# Antibody mutations against an MJ1316 domain protein

The target is the MJ1316 RNA cyclic group end recognition domain-containing protein from Glomeromycetes.

Target sequence: MSKVQRLKPAHKIYERLLWDQDCISGANFVIGYEDRFLGIMEATREEFESEEIPFHRVRYFKDVETGQHIWDREKRIDLITRIVL

Starting antibody Fv, numbered sequentially along each chain: VH: QVQLVQSGAEVKKPGSSVKVSCKASGGTSSRNRISWVRQAPGQGLEWMGWINLSSGKPNYAQKFQGRVIITADESSNTAYMELNSLKSEDTAVYYCAKFEYIVVDGIILPGAGAFAIWGQGTMVTVSS VL: DIVLTQTPLSLPVSLGDQASISCRSSQSLLYVYGNTVLHWYLQKPGQSPKLLIYKVSERYSGVPDRFSGSGSGTDFTLKISRVEAEDLGVYFCSQGLSPRGITFGAGTKLELK

Predicted complex (target, then binder):
């Protein structure tokens, strides 16, 4: 049995990181994603968009300064929705 | 040990196209990125673009956008660079180079690499 | 584009001299996790470029310890403590910070007086 709340999808978190001044949008973050052959890779926002990495491959968003996962698919972390402003 | 072997020298007329190959051999079969860099006689190095051999997805330098086509054949570990509408200014040695990623705590940082392995170069001469 | 300006463009030396080559970037080359993506290559006559130093100061495999790199922000230096004949050629600095804009300095020719 599971009572796990639905984790917001990666593309919604990404939109909030870019546009919403009320979240940690000022945080310098990287996108952790899975490559079919190389395993886990990390990209900056510019690299992520330039390479057109699909959101279904995104595993986490991470604050570069602290190393904290802001959102994590497998660990089910969502610090964006829970930020008190 | 990874080696990059390029196709032979070419002489071309203005307005034509050239296609240079770069075959990766040795080491693991999986290759991440092959970049193309050219050098006109007596000049510096100029990055043209790169391709991920496994995805076949290219990225182009802005200067070459629309003139260069970079492709790959994953089954043969070969990348190709095609430069169209050749001019005399395109006379250069064309290198392929393998982009070595930086790894931090088992995580690959694709934007922070260097060109550790270079092909032997392919001279392309454009003359009328 | 990020512009890399090398000085000098030509550096005449005698064997055994110390040599110093400068590379200045038009903007910071700081990437994530404190990595600065500034690299140095040596191109000997008739050869392909070879990686010498990556991330400002890290010597690539097989590079002698007489080569050292330093700098931060926008100002970088390659030093050769005692020039040997095999060190002659053209040195390029390079950056890879932009996904579409890998750029090189114009080169510094290290040559005998």
């Amino acid at each position: 049995m599971s009572k796990v709340q639905r984790l917001k999808p990666a593309h919604k978190i990404y939109e909030r990181l870019l546009w919403d001044q009320d979240c940690i949008s000022g945080a310098n973050f990287v996108i952790g994603y899975e490559d079919r052959f190389l395993g886990i890779m990390e990209a900056t926002r510019e690299e992520f968009e330039s390479e057109e990495i699909p959101f279904h491959r995104v595993r986490y968003f991470k604050d570069v300064e602290t190393g904290q996962h802001i959102w994590d698919r497998e660990k089910r972390i969502d610090l964006i929705t829970r930020i008190v402003l | 040990q990874v080696q990059l072997v390029q196709s032979g020298a070419e002489v071309k007329k203005p307005g034509s196209s050239v296609k240079v190959s770069c075959k990766a051999s040795g080491g693991t079969s999986s290759r991440n990125r092959i970049s193309w860099v050219r050098q006109a006689p007596g000049q510096g190095l100029e990055w043209m673009g790169w391709i991920n051999l496994s995805s076949g997805k290219p990225n182009y330098a802005q200067k070459f956008q629309g003139r260069v086509i970079i492709t790959a054949d994953e089954s043969s570990n070969t990348a190709y660079m095609e430069l169209n509408s050749l001019k005399s200014e395109d006379t250069a040695v064309y290198y392929c180079a393998k982009f070595e990623y930086i790894v931090v705590d088992g995580i690959i940082l694709p934007g922070a690499g260097a060109f550790a392995i270079w092909g032997q170069g392919t001279m392309v001469t454009v003359s009328s | 584009d990020i512009v890399l300006t090398q000085t000098p463009l030509s550096l005449p030396v005698s064997l055994g001299d110390q040599a110093s080559i400068s590379c200045r970037s038009s903007q910071s080359l700081l990437y994530v996790y404190g990595n600065t993506v500034l690299h140095w290559y040596l191109q000997k006559p008739g050869q392909s470029p070879k990686l010498l130093i990556y991330k400002v100061s890290e010597r690539y495999s097989g590079v002698p310890d007489r080569f050292s790199g330093s700098g931060s922000g926008t100002d970088f230096t390659l030093k050769i403590s005692r020039v040997e004949a095999e060190d002659l050629g053209v040195y390029f600095c390079s950056q890879g910070l932009s996904p579409r804009g890998i750029t090189f300095g114009a080169g510094t020719k290290l040559e005998l007086k």

All structures and binding outcomes here are computed predictions, not laboratory measurements.

## Heavy S54I + light Y33F

Heavy S54 in CDR-H2 rests against target F37 and makes a backbone hydrogen bond to R36. Light Y33 in CDR-L1 hydrogen-bonds to target E42 and K62 and touches V64. What happens when both lose their hydroxyls?

The mutant ranks lower than the starting design, which remains the template. It cannot be placed reliably on the target, so its contacts are unknown. Lost tyrosine hydrogen bonds or a bulkier residue at heavy 54 could be responsible.

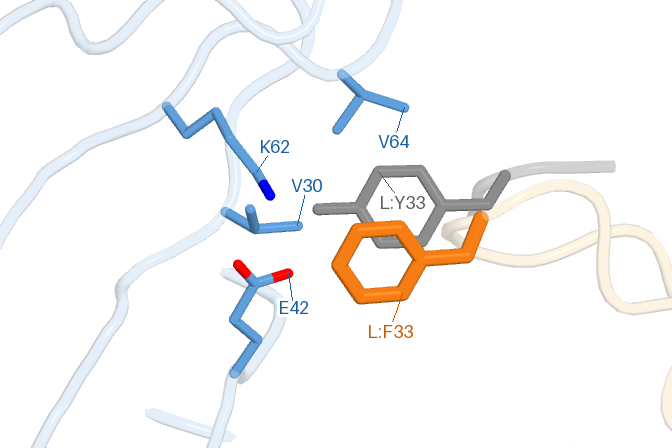
Light Y33F, overlaid on the earlier pose near target V30, E42, K62 and V64, with the old side chain gray, the new one orange and target residues blue. Each close-up shows one of several predicted models, with close polar atoms joined by dashes; the text counts only contacts that most of the models share.

## Heavy R33L

Heavy R33 in CDR-H1 forms a salt bridge with target E51. Can leucine take its place?

The mutation is predicted to diminish binding greatly, and no dependable pose emerges. Leucine cannot pair with a carboxylate, so the salt bridge is probably an important anchor.

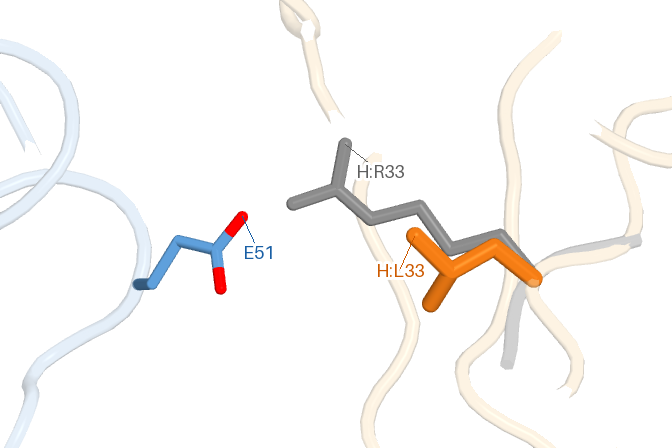
Heavy R33L, overlaid on the earlier pose beside target E51.

## Heavy R31N + light P99V

Heavy R31 in CDR-H1 has no lasting contact with the target, while light P99 in CDR-L3 lies against target E46, E47 and S50. How does the mutant compare?

It ranks far higher and becomes the template. Heavy N31 also makes no consistent contact, and light V99 keeps target E46 and E47 but leaves S50. These contacts do not explain the gain, and this mutant alone cannot apportion it.

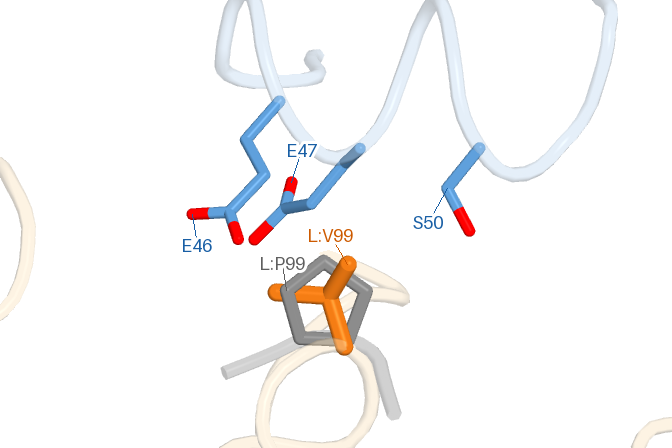
Light P99V with target E46, E47 and S50.

## Heavy I107L

Heavy I107 in CDR-H3 leans on E42 in a target strand. Does swapping it for an isomer matter?

The modelled interaction gets much weaker. Heavy L107 still touches target E42, so no lost contact accounts for this. Isoleucine branches at its beta carbon, which favors an extended backbone, and leucine may support that shape less well.

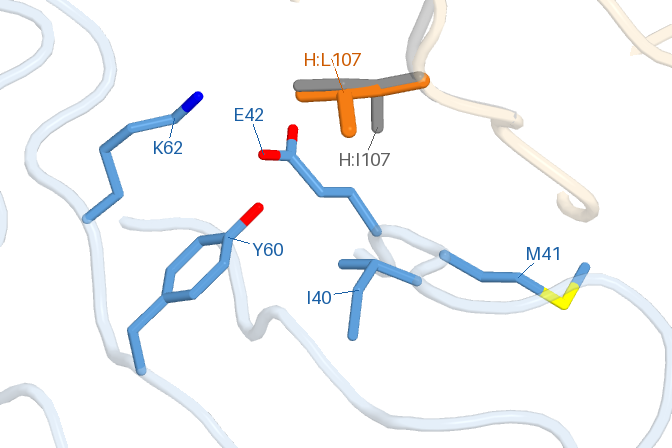
Heavy I107L with target I40, M41, E42, Y60 and K62.

## Heavy S30L + light R100Y

Heavy S30 in CDR-H1 only grazes target L38, and light R100 in CDR-L3 forms a salt bridge with target E46. What do two more hydrophobic side chains do?

This mutant ranks worse. Neither new residue keeps hold of the target. Contacts appear elsewhere, including a salt bridge from heavy E74 to target R36, but do not compensate. Losing the charge pair with target E46 is a plausible cause, though heavy S30L may contribute.

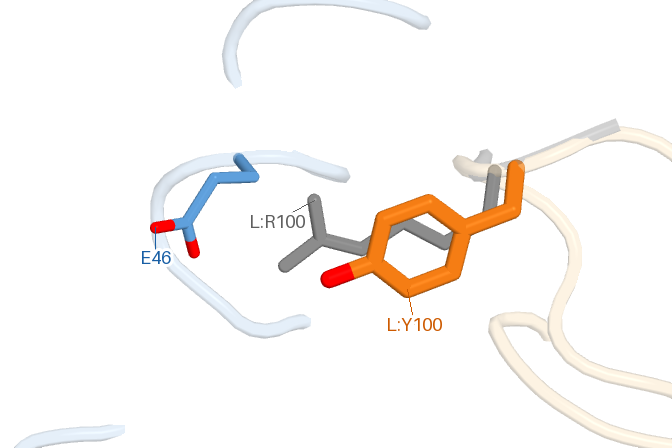
Light R100Y beside target E46.

## Heavy P110A

Heavy P110 in CDR-H3 sits against target M41. What follows when alanine replaces the proline ring?

The change is predicted to boost binding, and the mutant becomes the template. Heavy A110 touches target Y33 and A43 and forms a backbone-to-backbone hydrogen bond with E42. Heavy Y101 picks up target M41, while heavy L109 lets go of E42. Unlike proline, alanine has a backbone NH to donate, which likely helps the loop pair with the target strand.

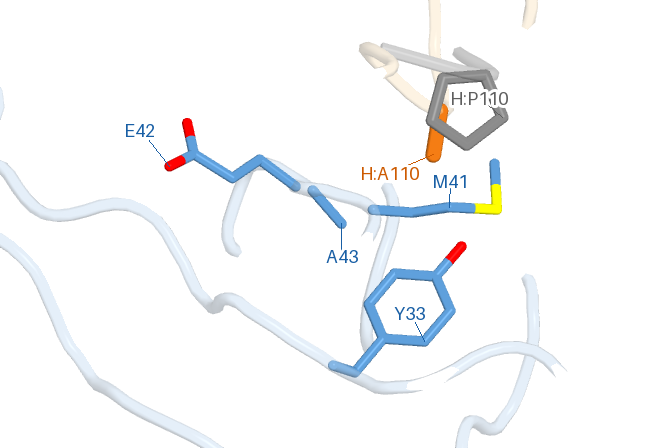
Heavy P110A with target Y33, M41, E42 and A43.

## Heavy S30G + heavy K57T

Heavy S30 brushes target F37 and L38, and heavy K57 in CDR-H2 lies along target E51 and E52. What is the effect of shortening both?

The ranking is essentially unchanged, so the template stays. Heavy G30 is just as marginal a contact, and heavy T57 no longer engages the target. The lysine seems to add little despite its acidic neighbors.

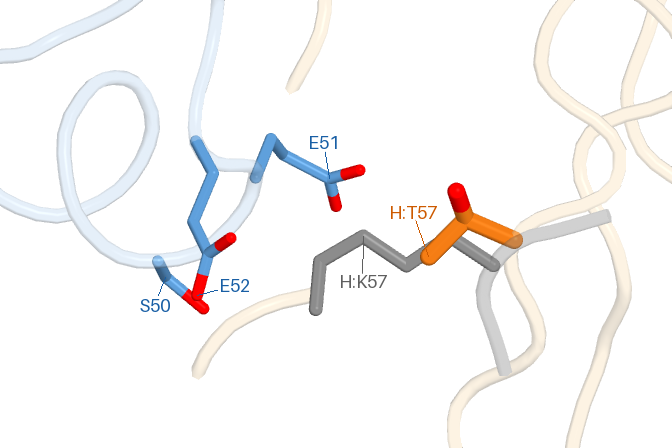
Heavy K57T with target S50, E51 and E52.

## Heavy N32Y

Heavy N32 in CDR-H1 makes no persistent target contact. Does a large aromatic ring change anything?

The mutant ranks about level and is not adopted. Heavy Y32 finds no stable partner on the target either, which probably explains the indifference.

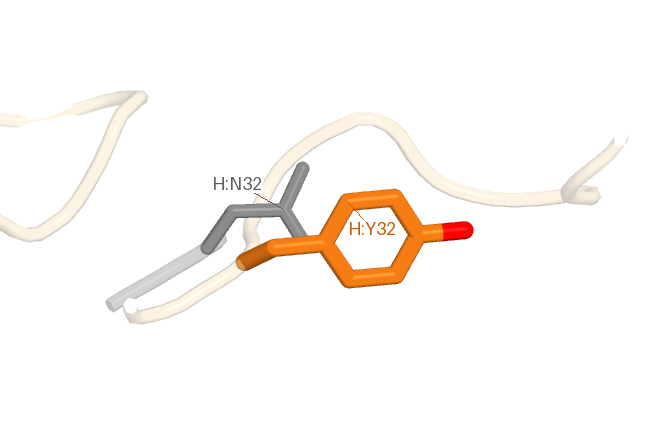
Heavy N32Y, with no target residue near enough to draw.

## Heavy E100Q + heavy I107V

In CDR-H3, heavy E100 has no regular target contact and heavy I107 touches target E42. How do two conservative mutations fare together?

They are expected to reduce affinity. Heavy Q100 stays off the target, and heavy V107 keeps target E42. Elsewhere, heavy S54 hydrogen-bonds to target D35, heavy E74 meets F37 and light Y33 reaches V64. Nothing in these contacts explains the decline.

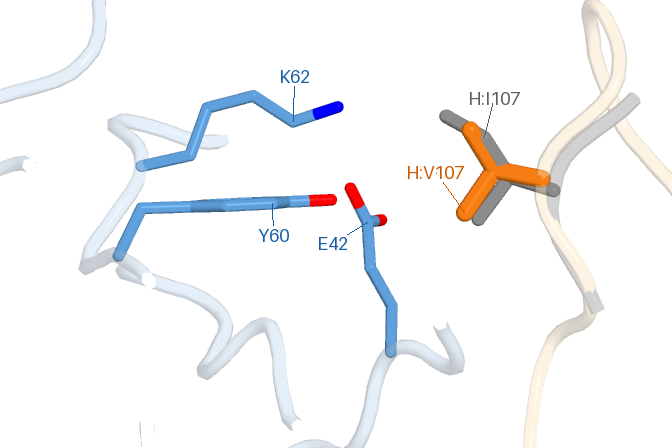
Heavy I107V with target E42, Y60 and K62.

## Heavy I107V

Heavy I107 again starts against target E42. What does valine do by itself?

The modelled interaction holds steady, and the template is retained. The contacts match those of the preceding mutant, which points to heavy E100Q as the cause of that decline, perhaps through an effect on loop shape. Valine is beta-branched like isoleucine, which may be why it is tolerated where leucine is not.

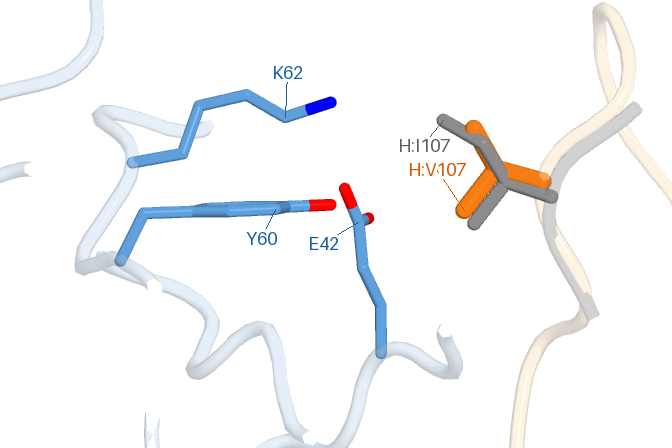
Heavy I107V as a single mutation, with target E42, Y60 and K62.

## Heavy K57N

Heavy K57 runs alongside target E51 and E52. What if it becomes a neutral amide?

The mutant ranks much the same and is set aside. Heavy N57 only skims target E51, while heavy N32 gains contact with target L38 and heavy E74 with F37. As with threonine, the positive charge here appears dispensable.

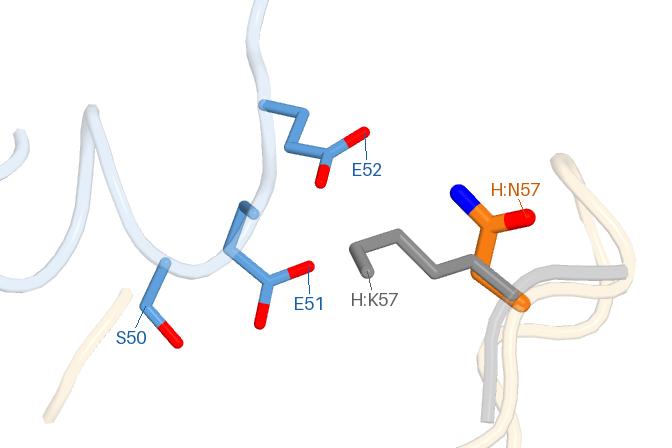
Heavy K57N with target S50, E51 and E52.

## Heavy I107T + heavy G111H

Heavy I107 contacts target E42, and heavy G111, further along CDR-H3, scarcely meets target E47. How are two polar side chains received?

The mutant ranks far lower. Heavy T107 keeps target E42, and heavy H111 touches E47 and hydrogen-bonds to E51. Heavy A110, however, shifts off target A43 and onto M41. Histidine may displace the loop, or threonine may be too polar despite its beta branch; the two effects cannot be separated.

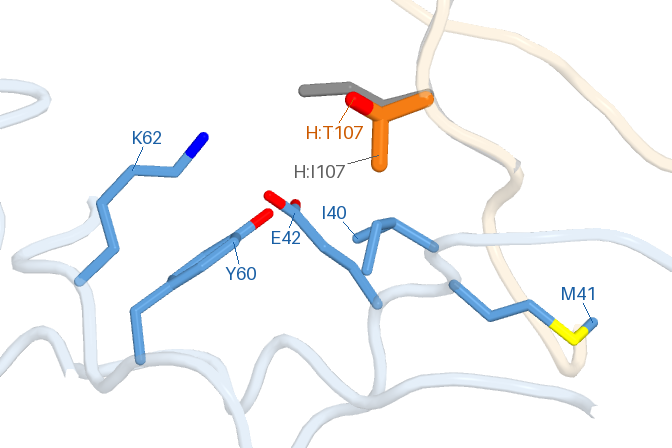
Heavy I107T with target I40, M41, E42, Y60 and K62.

## Light Y33R

Light Y33 hydrogen-bonds to target E42 and K62 and rests against that lysine. How does arginine suit this spot?

It is expected to reduce affinity sharply. Light R33 gains a salt bridge with target E42 but puts its positive charge close to K62. Heavy I107 and I108 pick up target I40, while heavy S54 loses F37. Neutral tyrosine can bond with both the acid and the base, whereas arginine probably suits only the acid.

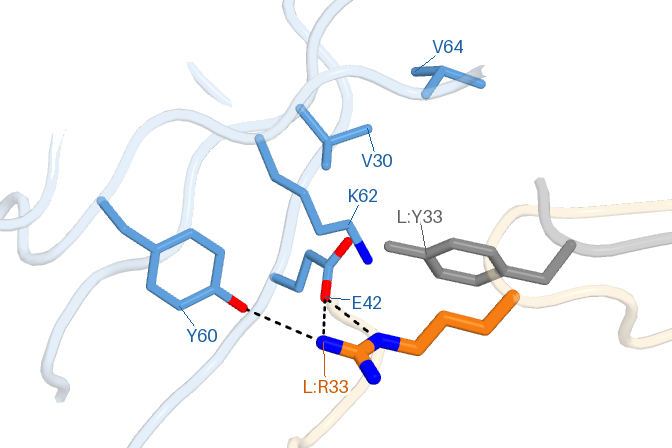
Light Y33R with target V30, E42, Y60, K62 and V64.

## Light Y31G + light Y33R

Light Y31 in CDR-L1 covers target T44 and E47 and hydrogen-bonds to the latter, while light Y33 links target E42 and K62. What happens when both tyrosines go?

This mutant ranks far worse than the template. Light G31 loses touch with the target. Light R33 now contacts target V30, hydrogen-bonds to the E42 backbone and forms a salt bridge with E47. Repulsion from target K62 is thus unlikely to be the whole story, and the tyrosine contacts themselves probably matter. The cost of light Y31G alone is unknown.

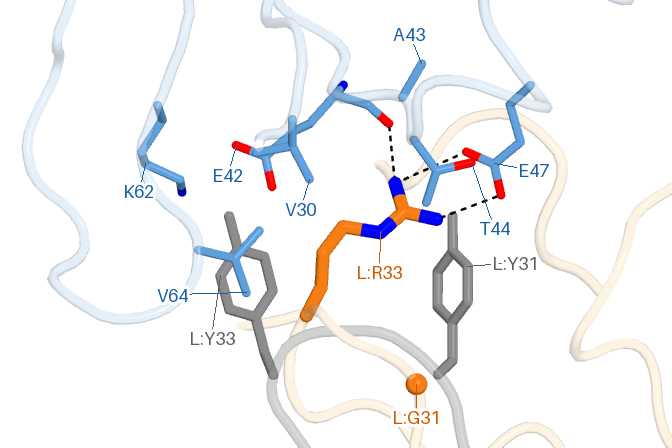
Light Y31G + light Y33R with target V30, E42, A43, T44, E47, K62 and V64.

## Heavy S55N + heavy A110P

Heavy S55 in CDR-H2 has no sustained target contact. Heavy A110 touches target Y33 and A43 and pairs with the E42 backbone. What comes of an asparagine at the first site and proline's return at the second?

The modelled interaction gets weaker. Heavy N55 stays clear of the target, and heavy P110 returns to target M41, giving up the backbone hydrogen bond. That fits the earlier gain from alanine, although heavy S55N is not tested alone.

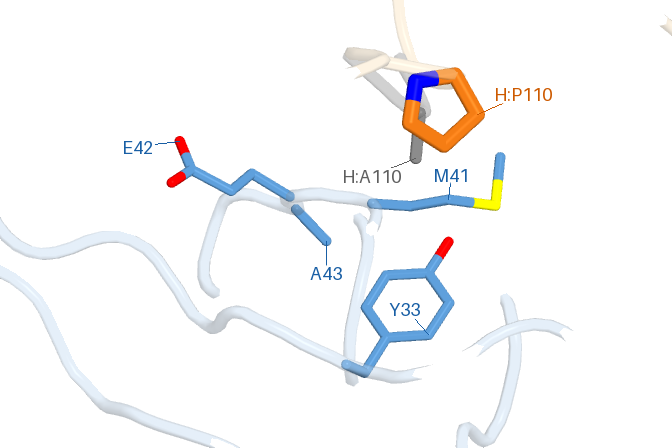
Heavy A110P with target Y33, M41, E42 and A43.

## Light V99P

Light V99 lies against target E46 and E47. What does restoring the original proline do?

The mutant ranks about the same, so valine stays. Light P99 touches the same glutamates. Heavy N32 gains contacts with target D35 and L38, and heavy N52 with E51, while light Y33 rests less on K62. The tie suggests that heavy R31N drove the earlier large gain, although the template has since acquired heavy P110A.

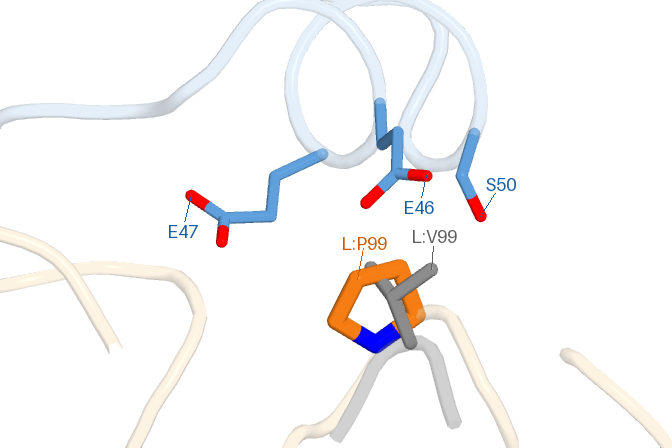
Light V99P with target E46, E47 and S50.

## The final design

The best design carries heavy R31N + heavy P110A + light P99V. It ranks far higher than the start, and its predicted interface is moderately confident.

Final sequence: VH: QVQLVQSGAEVKKPGSSVKVSCKASGGTSSNNRISWVRQAPGQGLEWMGWINLSSGKPNYAQKFQGRVIITADESSNTAYMELNSLKSEDTAVYYCAKFEYIVVDGIILAGAGAFAIWGQGTMVTVSS VL: DIVLTQTPLSLPVSLGDQASISCRSSQSLLYVYGNTVLHWYLQKPGQSPKLLIYKVSERYSGVPDRFSGSGSGTDFTLKISRVEAEDLGVYFCSQGLSVRGITFGAGTKLELK

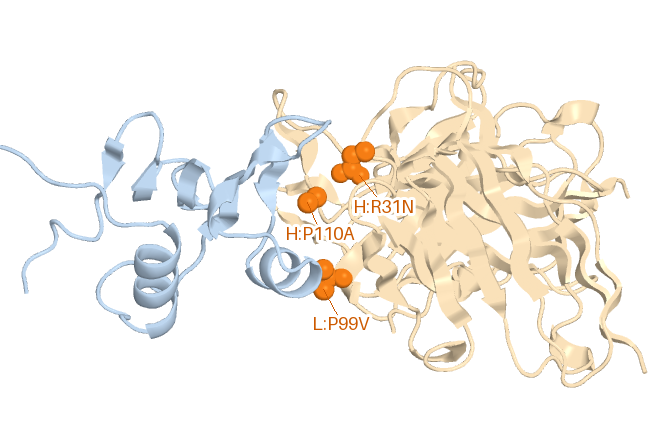
The final complex, with the target pale blue, the antibody pale orange and the side chains that differ from the start as orange spheres.

## What this target wants

The predictions favor a CDR-H3 that pairs backbone to backbone with target E42 through heavy I108 and A110, with alanine preferred over proline at heavy 110. Heavy 107 does best with a hydrophobic, beta-branched side chain, isoleucine or valine. Heavy Y101 and I108 cover target L38 and M41, though neither is mutated here.

Around this core, the predictions favor heavy R33 opposite target E51 and light Y33 between target E42 and K62, with light Y31 over T44 and E47. Asparagine appears preferable to arginine at heavy 31; in the final model it hydrogen-bonds to target D35 and touches L38. On less direct evidence, heavy E100 and light R100 are worth keeping. Heavy 32, heavy 57 and light 99 tolerate the alternatives tried.

The clearest predicted losses come from leucine at heavy 33 or 107, arginine at light 33, and heavy I107T + heavy G111H. A new salt bridge or hydrogen bond is no guarantee of a higher rank when it comes at the expense of existing contacts.